# Mutating a minibinder against a Silanimonas substrate-binding protein

The target is a substrate-binding periplasmic protein from Silanimonas sp.

Target sequence: MRRSLILCLLAASAVATALPAREACIRTVRWEPSEPPYNLRLPDGRQGGYSADLVVEVLRRMGCEARLVDMRWPRALVELEAGRLDIMPGMMRTPERDVFARFTRSINFSPNLLYLSGAARQRNPALRTLADLRSTSLTIGVESSAAYGPAFVALKDDPAFRARLYFVPNQRTAWQMLATGRLDGLISDDVLARMVGLPMQPEASEVRAVLTVAEAHALIGLSRRSVDAAFAERFDAVLAETVADGWLPKLRERYIGCPTDPATLGCLDPKPSDAAESENETPP

Starting binder: MKFKKISKKDVKKIAKKMKDVSDIARLIYFYEQYEKTGNVSSLEMFLKKWMKKNGIKELELDDE

Predicted structure:
């Protein structure tokens, strides 16, 4: 007897070669054209990047279509909470964000480091910790909306520490200001420093990382309002498969340019202060 | 080597010579900074470093 699995009454009985209609599995994904290496418009016009390509592949393995939506970060958070955006890669998990998003495993380990000019280092040879900034006259660029982990949070309300901070809208602005001498240093993640920040600096400025501010893992947030728990669990499981089969570590290496540790999804041999400077520096 | 002016067409031509997507990502970033500001310095510095690393002495760029 044919199972009639194509018929309405027997739709619960699966035939391996007959698939139900799937046009409804479209997921919106936050993307931006100029966040290299995570999100960028490639020269052929494709919406790409490490974050874009990984989410497209995970969704493809699940039989879903990714719709990459050009959206600035602050709006993306609002839309994710409202359920008008389904998926937002590159998020740090916080208690406030747990209210409206489910989080995956880590997709990228990129520690936040304190970078100083050579002049700043020479004038402050005793600097060892983030708290030591309080006894300096340094001006340190920090991103207004960034979470820099427990050490920074513990210090952010200290008037002497806060007096050292110059708030910028993004890390790229801080790197530009450092290059023109308007900052003594900045806090930046390892990847952005390798890709963009350090190559912008005059060699004579002798900018380098001096300490680790925070270990940082970027995750993927899925809207609790628009993405059910079963889908989010399956998404994370497929993400784990891309790590286990080597596809994701290879993708990361292609975009970021460092050999990738599959256990952390960070650069092999990341150092708190030394590794990023030597790998991305070129002579004048 | 000094670059006078670099077009979007030149960027596509240069990108085709790049083996690593990480270099393409850097190229796109620095071109956008040049396009936004009119200042070629960061793009020029990056391209010189990339050419030296890859043993390239000259680039063929389109006339505007």
């Amino acid at each position: 007897m044919r199972r009639s699995l194509i018929l309405c009454l027997l739709a619960a009985s699966a035939v391996a070669t007959a698939l139900p209609a799937r046009e409804a599995c479209i997921r919106t994904v936050r993307w931006e054209p100029s966040e290299p290496p995570y999100n960028l418009r490639l020269p052929d016009g494709r919406q790409g990047g490490y974050s874009a390509d990984l989410v497209v592949e995970v969704l493809r393995r699940m039989g879903c279509e990714a719709r990459l939506v050009d959206m600035r970060w602050p709006r993306a958070l609002v839309e994710l909470e409202a359920g008008r955006l389904d998926i937002m890669p590159g998020m740090m998990r916080t208690p406030e964000r747990d209210v409206f998003a489910r989080f995956t495993r880590s997709i990228n380990f990129s520690p936040n480091l304190l970078y100083l000019s050579g002049a700043a280092r020479q004038r402050n040879p005793a600097l060892r910790t983030l708290a030591d900034l309080r006894s300096t006259s340094l001006t340190i660029g920090v991103e207004s909306s960034a979470a820099y982990g427990p050490a920074f949070v513990a210090l952010k309300d200290d008037p002497a520490f806060r007096a050292r901070l110059y708030f910028v809208p993004n890390q790229r602005t801080a790197w530009q200001m450092l290059a023109t001498g308007r900052l003594d240093g900045l806090i930046s993640d390892d990847v952005l420093a390798r890709m963009v920040g350090l190559p912008m600096q005059p060699e004579a400025s002798e900018v380098r990382a001096v300490l680790t501010v925070a270990e940082a893992h970027a995750l993927i947030g899925l809207s609790r309002r628009s993405v059910d728990a079963a889908f989010a669990e399956r998404f994370d499981a497929v993400l784990a498969e891309t790590v286990a089969d080597g596809w994701l570590p290879k993708l990361r290496e292609r975009y970021i340019g460092c050999p990738t540790d599959p256990a952390t999804l960070g650069c092999l041999d990341p150092k708190p202060s030394d590794a990023a400077e030597s790998e991305n520096e070129t002579p004048p | 080597m000094k670059f006078k002016k670099i077009s979007k067409k030149d960027v596509k031509k240069i990108a085709k010579k790049m083996k690593d997507v990480s270099d393409i990502a850097r190229l796109i970033y620095f071109y956008e900074q040049y396009e936004k500001t009119g200042n070629v310095s960061s793009l020029e510095m990056f391209l010189k470093k990339w050419m030296k690393k890859n043993g390239i002495k000259e680039l063929e760029l389109d006339d505007e």

All structures here, and the effect of every mutation, come from computational prediction rather than measurement.

## V21->L

Q: What does V21->L do in the binder's second helix?

A: It is predicted to boost binding. Like valine, leucine rests against the target's R254 and Y255, and its extra reach may improve the fit. Binder S22 also gains contact with target I256, while binder Y29 loses target R172. This candidate becomes the running best.

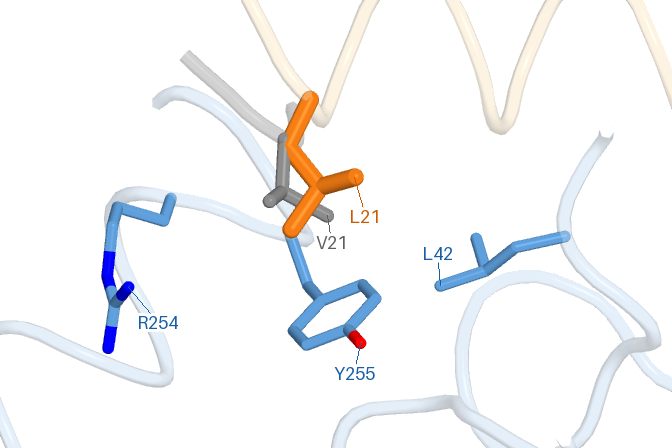
V21->L beside target L42, R254 and Y255, with the old side chain gray, the new one orange and target residues blue. Only one of the repeated predictions is pictured each time, with dashes for its possible hydrogen bonds; only those that persist from model to model count as bonds in the text.

## S22->I and E32->S

Q: How do S22->I and E32->S fare in the same helix?

A: Predicted binding is weaker, so neither is kept. Isoleucine preserves the backbone-to-backbone hydrogen bond with target R254 and adds contacts with target Y255 and G257. The short serine at 32, however, loses glutamate's contact with target S34. Either mutation could be responsible.

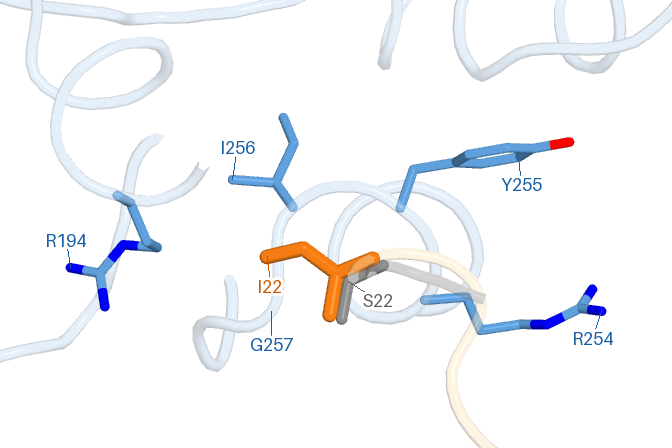
S22->I with target R254, Y255, I256 and G257.

## R26->W and M45->I

Q: What about R26->W in helix 2 with M45->I in helix 3?

A: The pair is predicted to diminish binding sharply and is dropped. Binder R26 donates hydrogen bonds to the target backbone at R194 and M195. Tryptophan trades these for one to target I256 and broader nonpolar contact with P37, V191, M195 and V196. Binder position 45 touches target M200 either way, though binder F30 loses that contact. Removing arginine is a plausible cause, but this candidate does not isolate it.

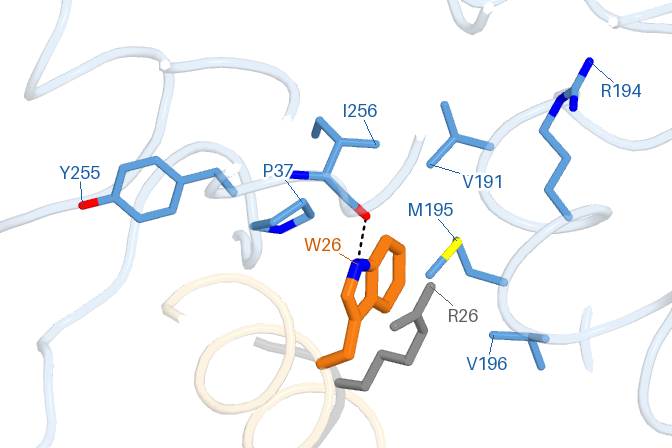
R26->W among target P37, V191, R194, M195, V196 and I256.

## L21->F, F30->Y and Q33->K

Q: What happens when helix 2 takes L21->F, F30->Y and Q33->K?

A: Predicted binding is much weaker, and the running best stands. Phenylalanine keeps leucine's partners, and tyrosine adds a hydrogen bond to the backbone of target V196. Lysine gives up glutamine's hydrogen bond to target R172 and only grazes target Q176. A positive charge near that arginine may be unwelcome, although the bulkier side chains could also contribute.

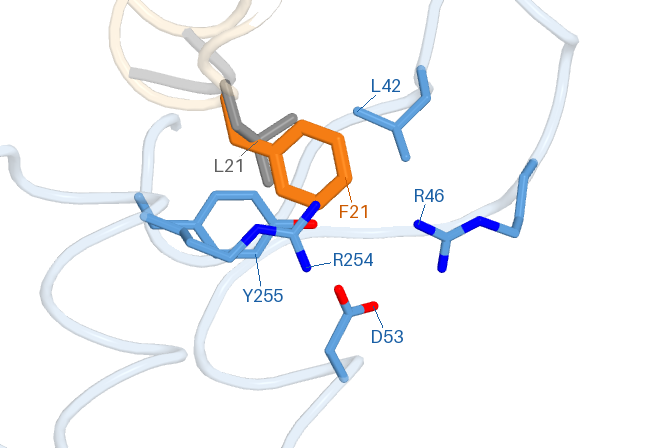
L21->F near target L42, R254 and Y255.

## A25->V and S42->D

Q: What comes of A25->V in helix 2 and S42->D in helix 3?

A: Together they are predicted to boost binding. Where alanine touches only target P37, valine also reaches P36, L40, M195 and Y255, a largely hydrophobic patch. Binder S42 hardly meets the target, whereas aspartate forms a salt bridge with target R172 and a hydrogen bond with Q176. Both fuller packing and charge pairing may help, and both mutations join the running best.

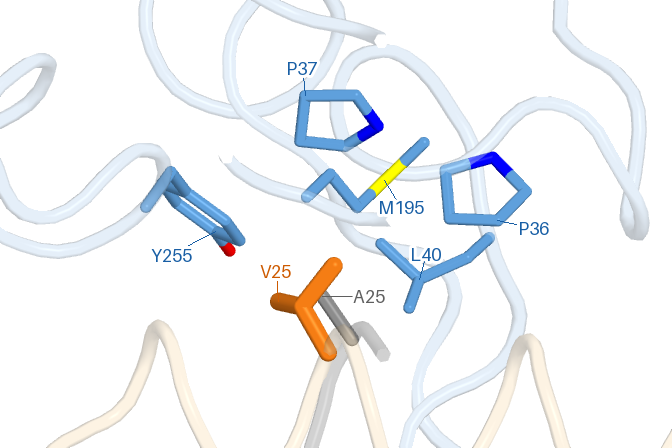
A25->V among target P36, P37, L40, M195 and Y255.

## L21->E, S22->Y and E32->R

Q: How does the binder respond to L21->E, S22->Y and E32->R in helix 2?

A: Its predicted binding weakens, and the candidate is set aside. The binder also docks differently. Positions 21 and 22 leave the area around target R254: glutamate forms a salt bridge with target R172, and tyrosine lies against target P33, S34 and R172. The new arginine bonds to the backbone of target R194. The altered charges may favor this rearrangement.

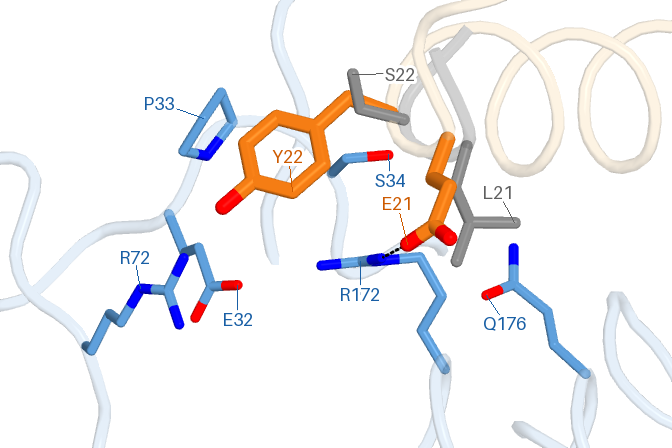
S22->Y and L21->E, with the old binder laid onto the new pose, near target P33, S34, R172 and Q176.

## R26->E

Q: What is the effect of R26->E alone?

A: Predicted binding falls steeply, so arginine stays. The binder cannot be placed reliably, leaving no new contacts to read. Negatively charged glutamate cannot donate arginine's hydrogen bonds to the backbone of target R194 and M195, which is a likely explanation.

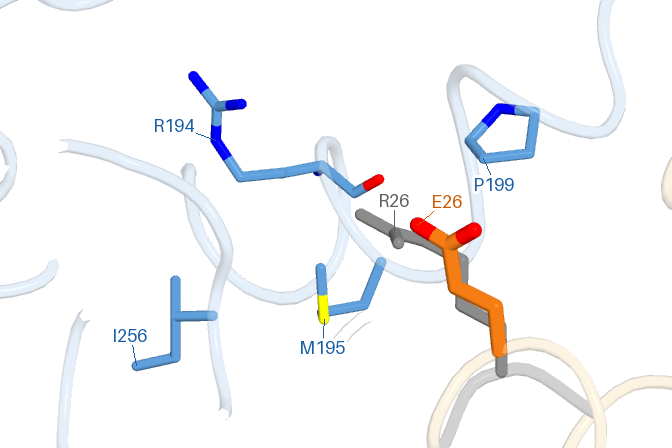
R26->E with target R194, M195, P199 and I256.

## L21->V, V25->R and Q33->L

Q: Where do L21->V, V25->R and Q33->L take the design?

A: To much weaker predicted binding, and none is carried forward. With the binder's placement uncertain, only the old contacts offer clues. Position 25 now brings a long, charged side chain to a hydrophobic patch, leucine cannot make glutamine's hydrogen bond to target R172, and valine at 21 undoes an earlier gain.

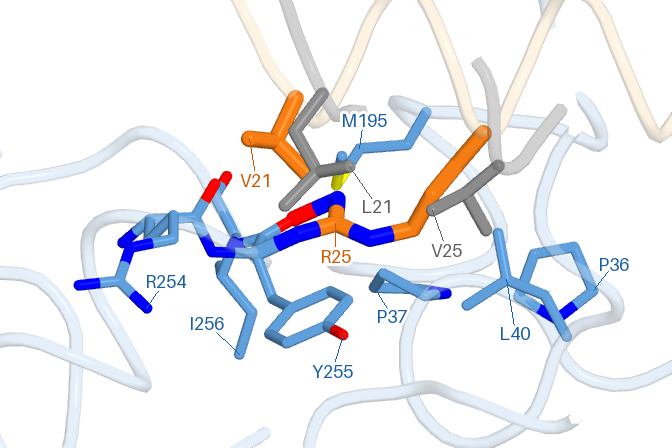
V25->R and L21->V with target P37, L40, M195, R254 and Y255.

## L21->I, R26->H and D42->L

Q: What follows from L21->I, R26->H and D42->L?

A: This candidate is predicted to diminish binding greatly, leaving the running best in place. No dependable arrangement emerges. Histidine may be too short to reproduce arginine's bonds to the target backbone, and leucine cannot pair with target R172 or Q176 as aspartate does. Isoleucine's share is unknown.

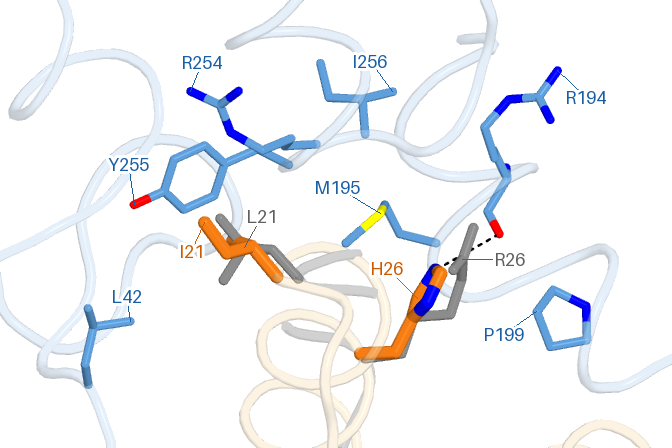
R26->H and L21->I with target R194, M195, R254 and Y255.

## M45->I

Q: What does M45->I do by itself in helix 3?

A: Predicted binding is essentially unchanged, and methionine is retained. It sits against target M200, which isoleucine only brushes, so this contact seems to have some slack. That points to R26->W as the main problem in the earlier pair, though the running best has changed since.

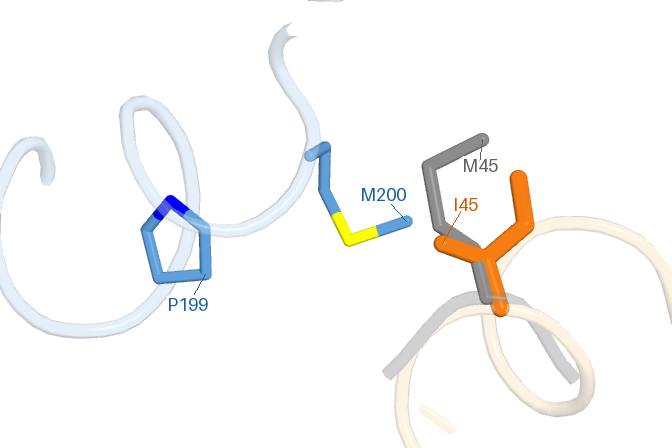
M45->I beside target P199 and M200.

## K12->L and A15->V

Q: How do K12->L and A15->V play out in helix 1?

A: They leave predicted binding about level and are not adopted. Both binder positions face target P43: valine maintains the contact, while leucine makes less of it than lysine. Elsewhere, gains and losses may offset each other. For example, binder F30 reaches target P199, while binder R26 loses its hydrogen bond to target M195.

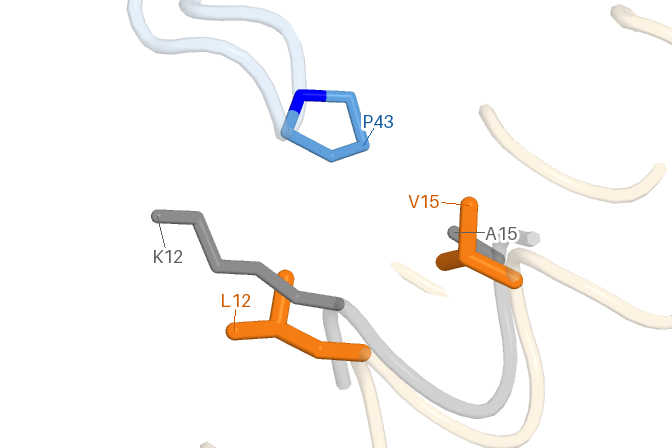
A15->V and K12->L beside target P43.

## R26->Y

Q: What does R26->Y do in helix 2?

A: It makes predicted binding far weaker, and the running best keeps arginine. Tyrosine still touches target R194 and M195 but, like tryptophan, hydrogen-bonds to the backbone of target I256 instead. Contact alone apparently cannot replace arginine, whose flexible, positively charged side chain suits backbone carbonyl oxygens.

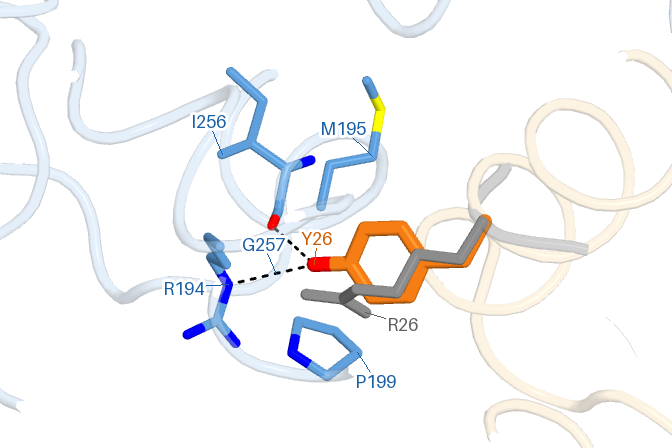
R26->Y with target R194, M195 and I256.

## V25->I, D42->Q and K52->E

Q: What about V25->I in helix 2, with D42->Q and K52->E in helix 3?

A: A large drop in binding is predicted, so all three are discarded. Isoleucine retains most of valine's contacts, and position 52 loses only a faint touch on target E203. Neutral glutamine exchanges aspartate's salt bridge to target R172 and hydrogen bond to Q176 for contact with target M200. That looks the likeliest cause, though crowding at 25 or charge reversal at 52 could matter.

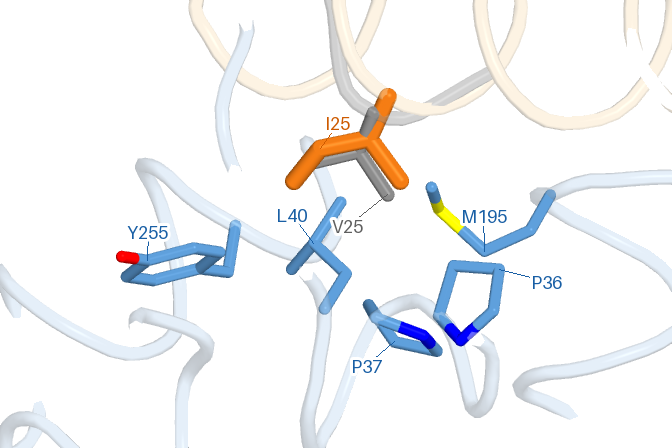
V25->I among target P36, P37, L40, M195 and Y255.

## I28->V, N39->D and K49->L

Q: What happens with I28->V in helix 2, N39->D in the following loop and K49->L in helix 3?

A: Predicted binding is stronger, and this candidate becomes the running best. Asparagine has no stable partner on the target, but aspartate forms another salt bridge to target R172. Valine keeps target L40 and P43 while letting go of L42, and leucine loses lysine's hydrogen bonds to the backbone of target P199 and Q201.

Binder V11, Y29 and F46 gain contacts with target P43, L192 and M200, respectively, while binder R26 loses its bond to target R194. The new salt bridge and packing may outweigh the losses, but no single mutation can take the credit.

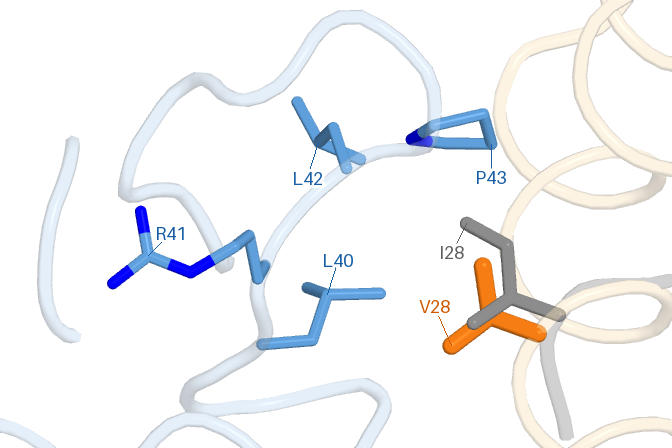
I28->V beside target L40, R41, L42 and P43.

## The overall best design

The best design carries V21->L, A25->V, I28->V, N39->D, S42->D and K49->L. Its interface is modelled with confidence, and its predicted binding is far stronger than the starting binder's.

Final binder: MKFKKISKKDVKKIAKKMKDLSDIVRLVYFYEQYEKTGDVSDLEMFLKLWMKKNGIKELELDDE

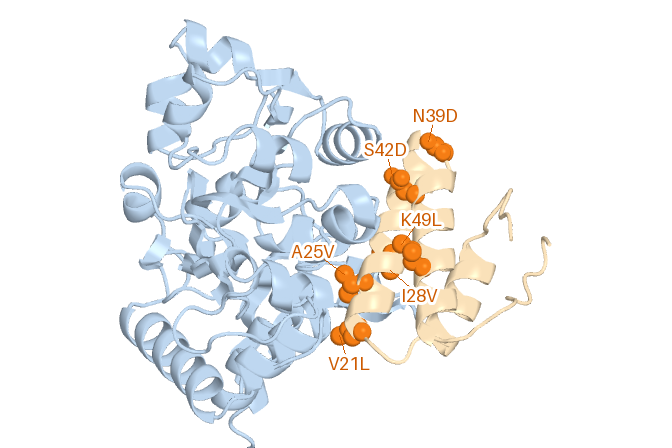
The final complex, with the target pale blue, the binder pale orange and side chains that differ from the start as orange spheres.

## What this target wants from a binder

The predictions favor an interface built on helix 2, with arginine at binder position 26 bonding to the target backbone around M195. They also favor moderately sized hydrophobic side chains: leucine at 21 against target R254 and Y255, and valine at 25 against target P37, L40, M195 and Y255. Around these, the binder's first helix, I24 and V28 cover target P43, while binder F30, M45 and F46 meet target M200.

Near target R172, the predictions favor negative charge, supplied by binder D39 and D42. These aspartates, like V25, arrive alongside other mutations, so their individual value is inferred.

Above all, the predictions argue against replacing binder R26, since glutamate and tyrosine each sharply diminish predicted binding on their own. More tentatively, the combined mutations suggest avoiding charge at binder positions 21 and 25, lysine at 33, and a neutral side chain at 42.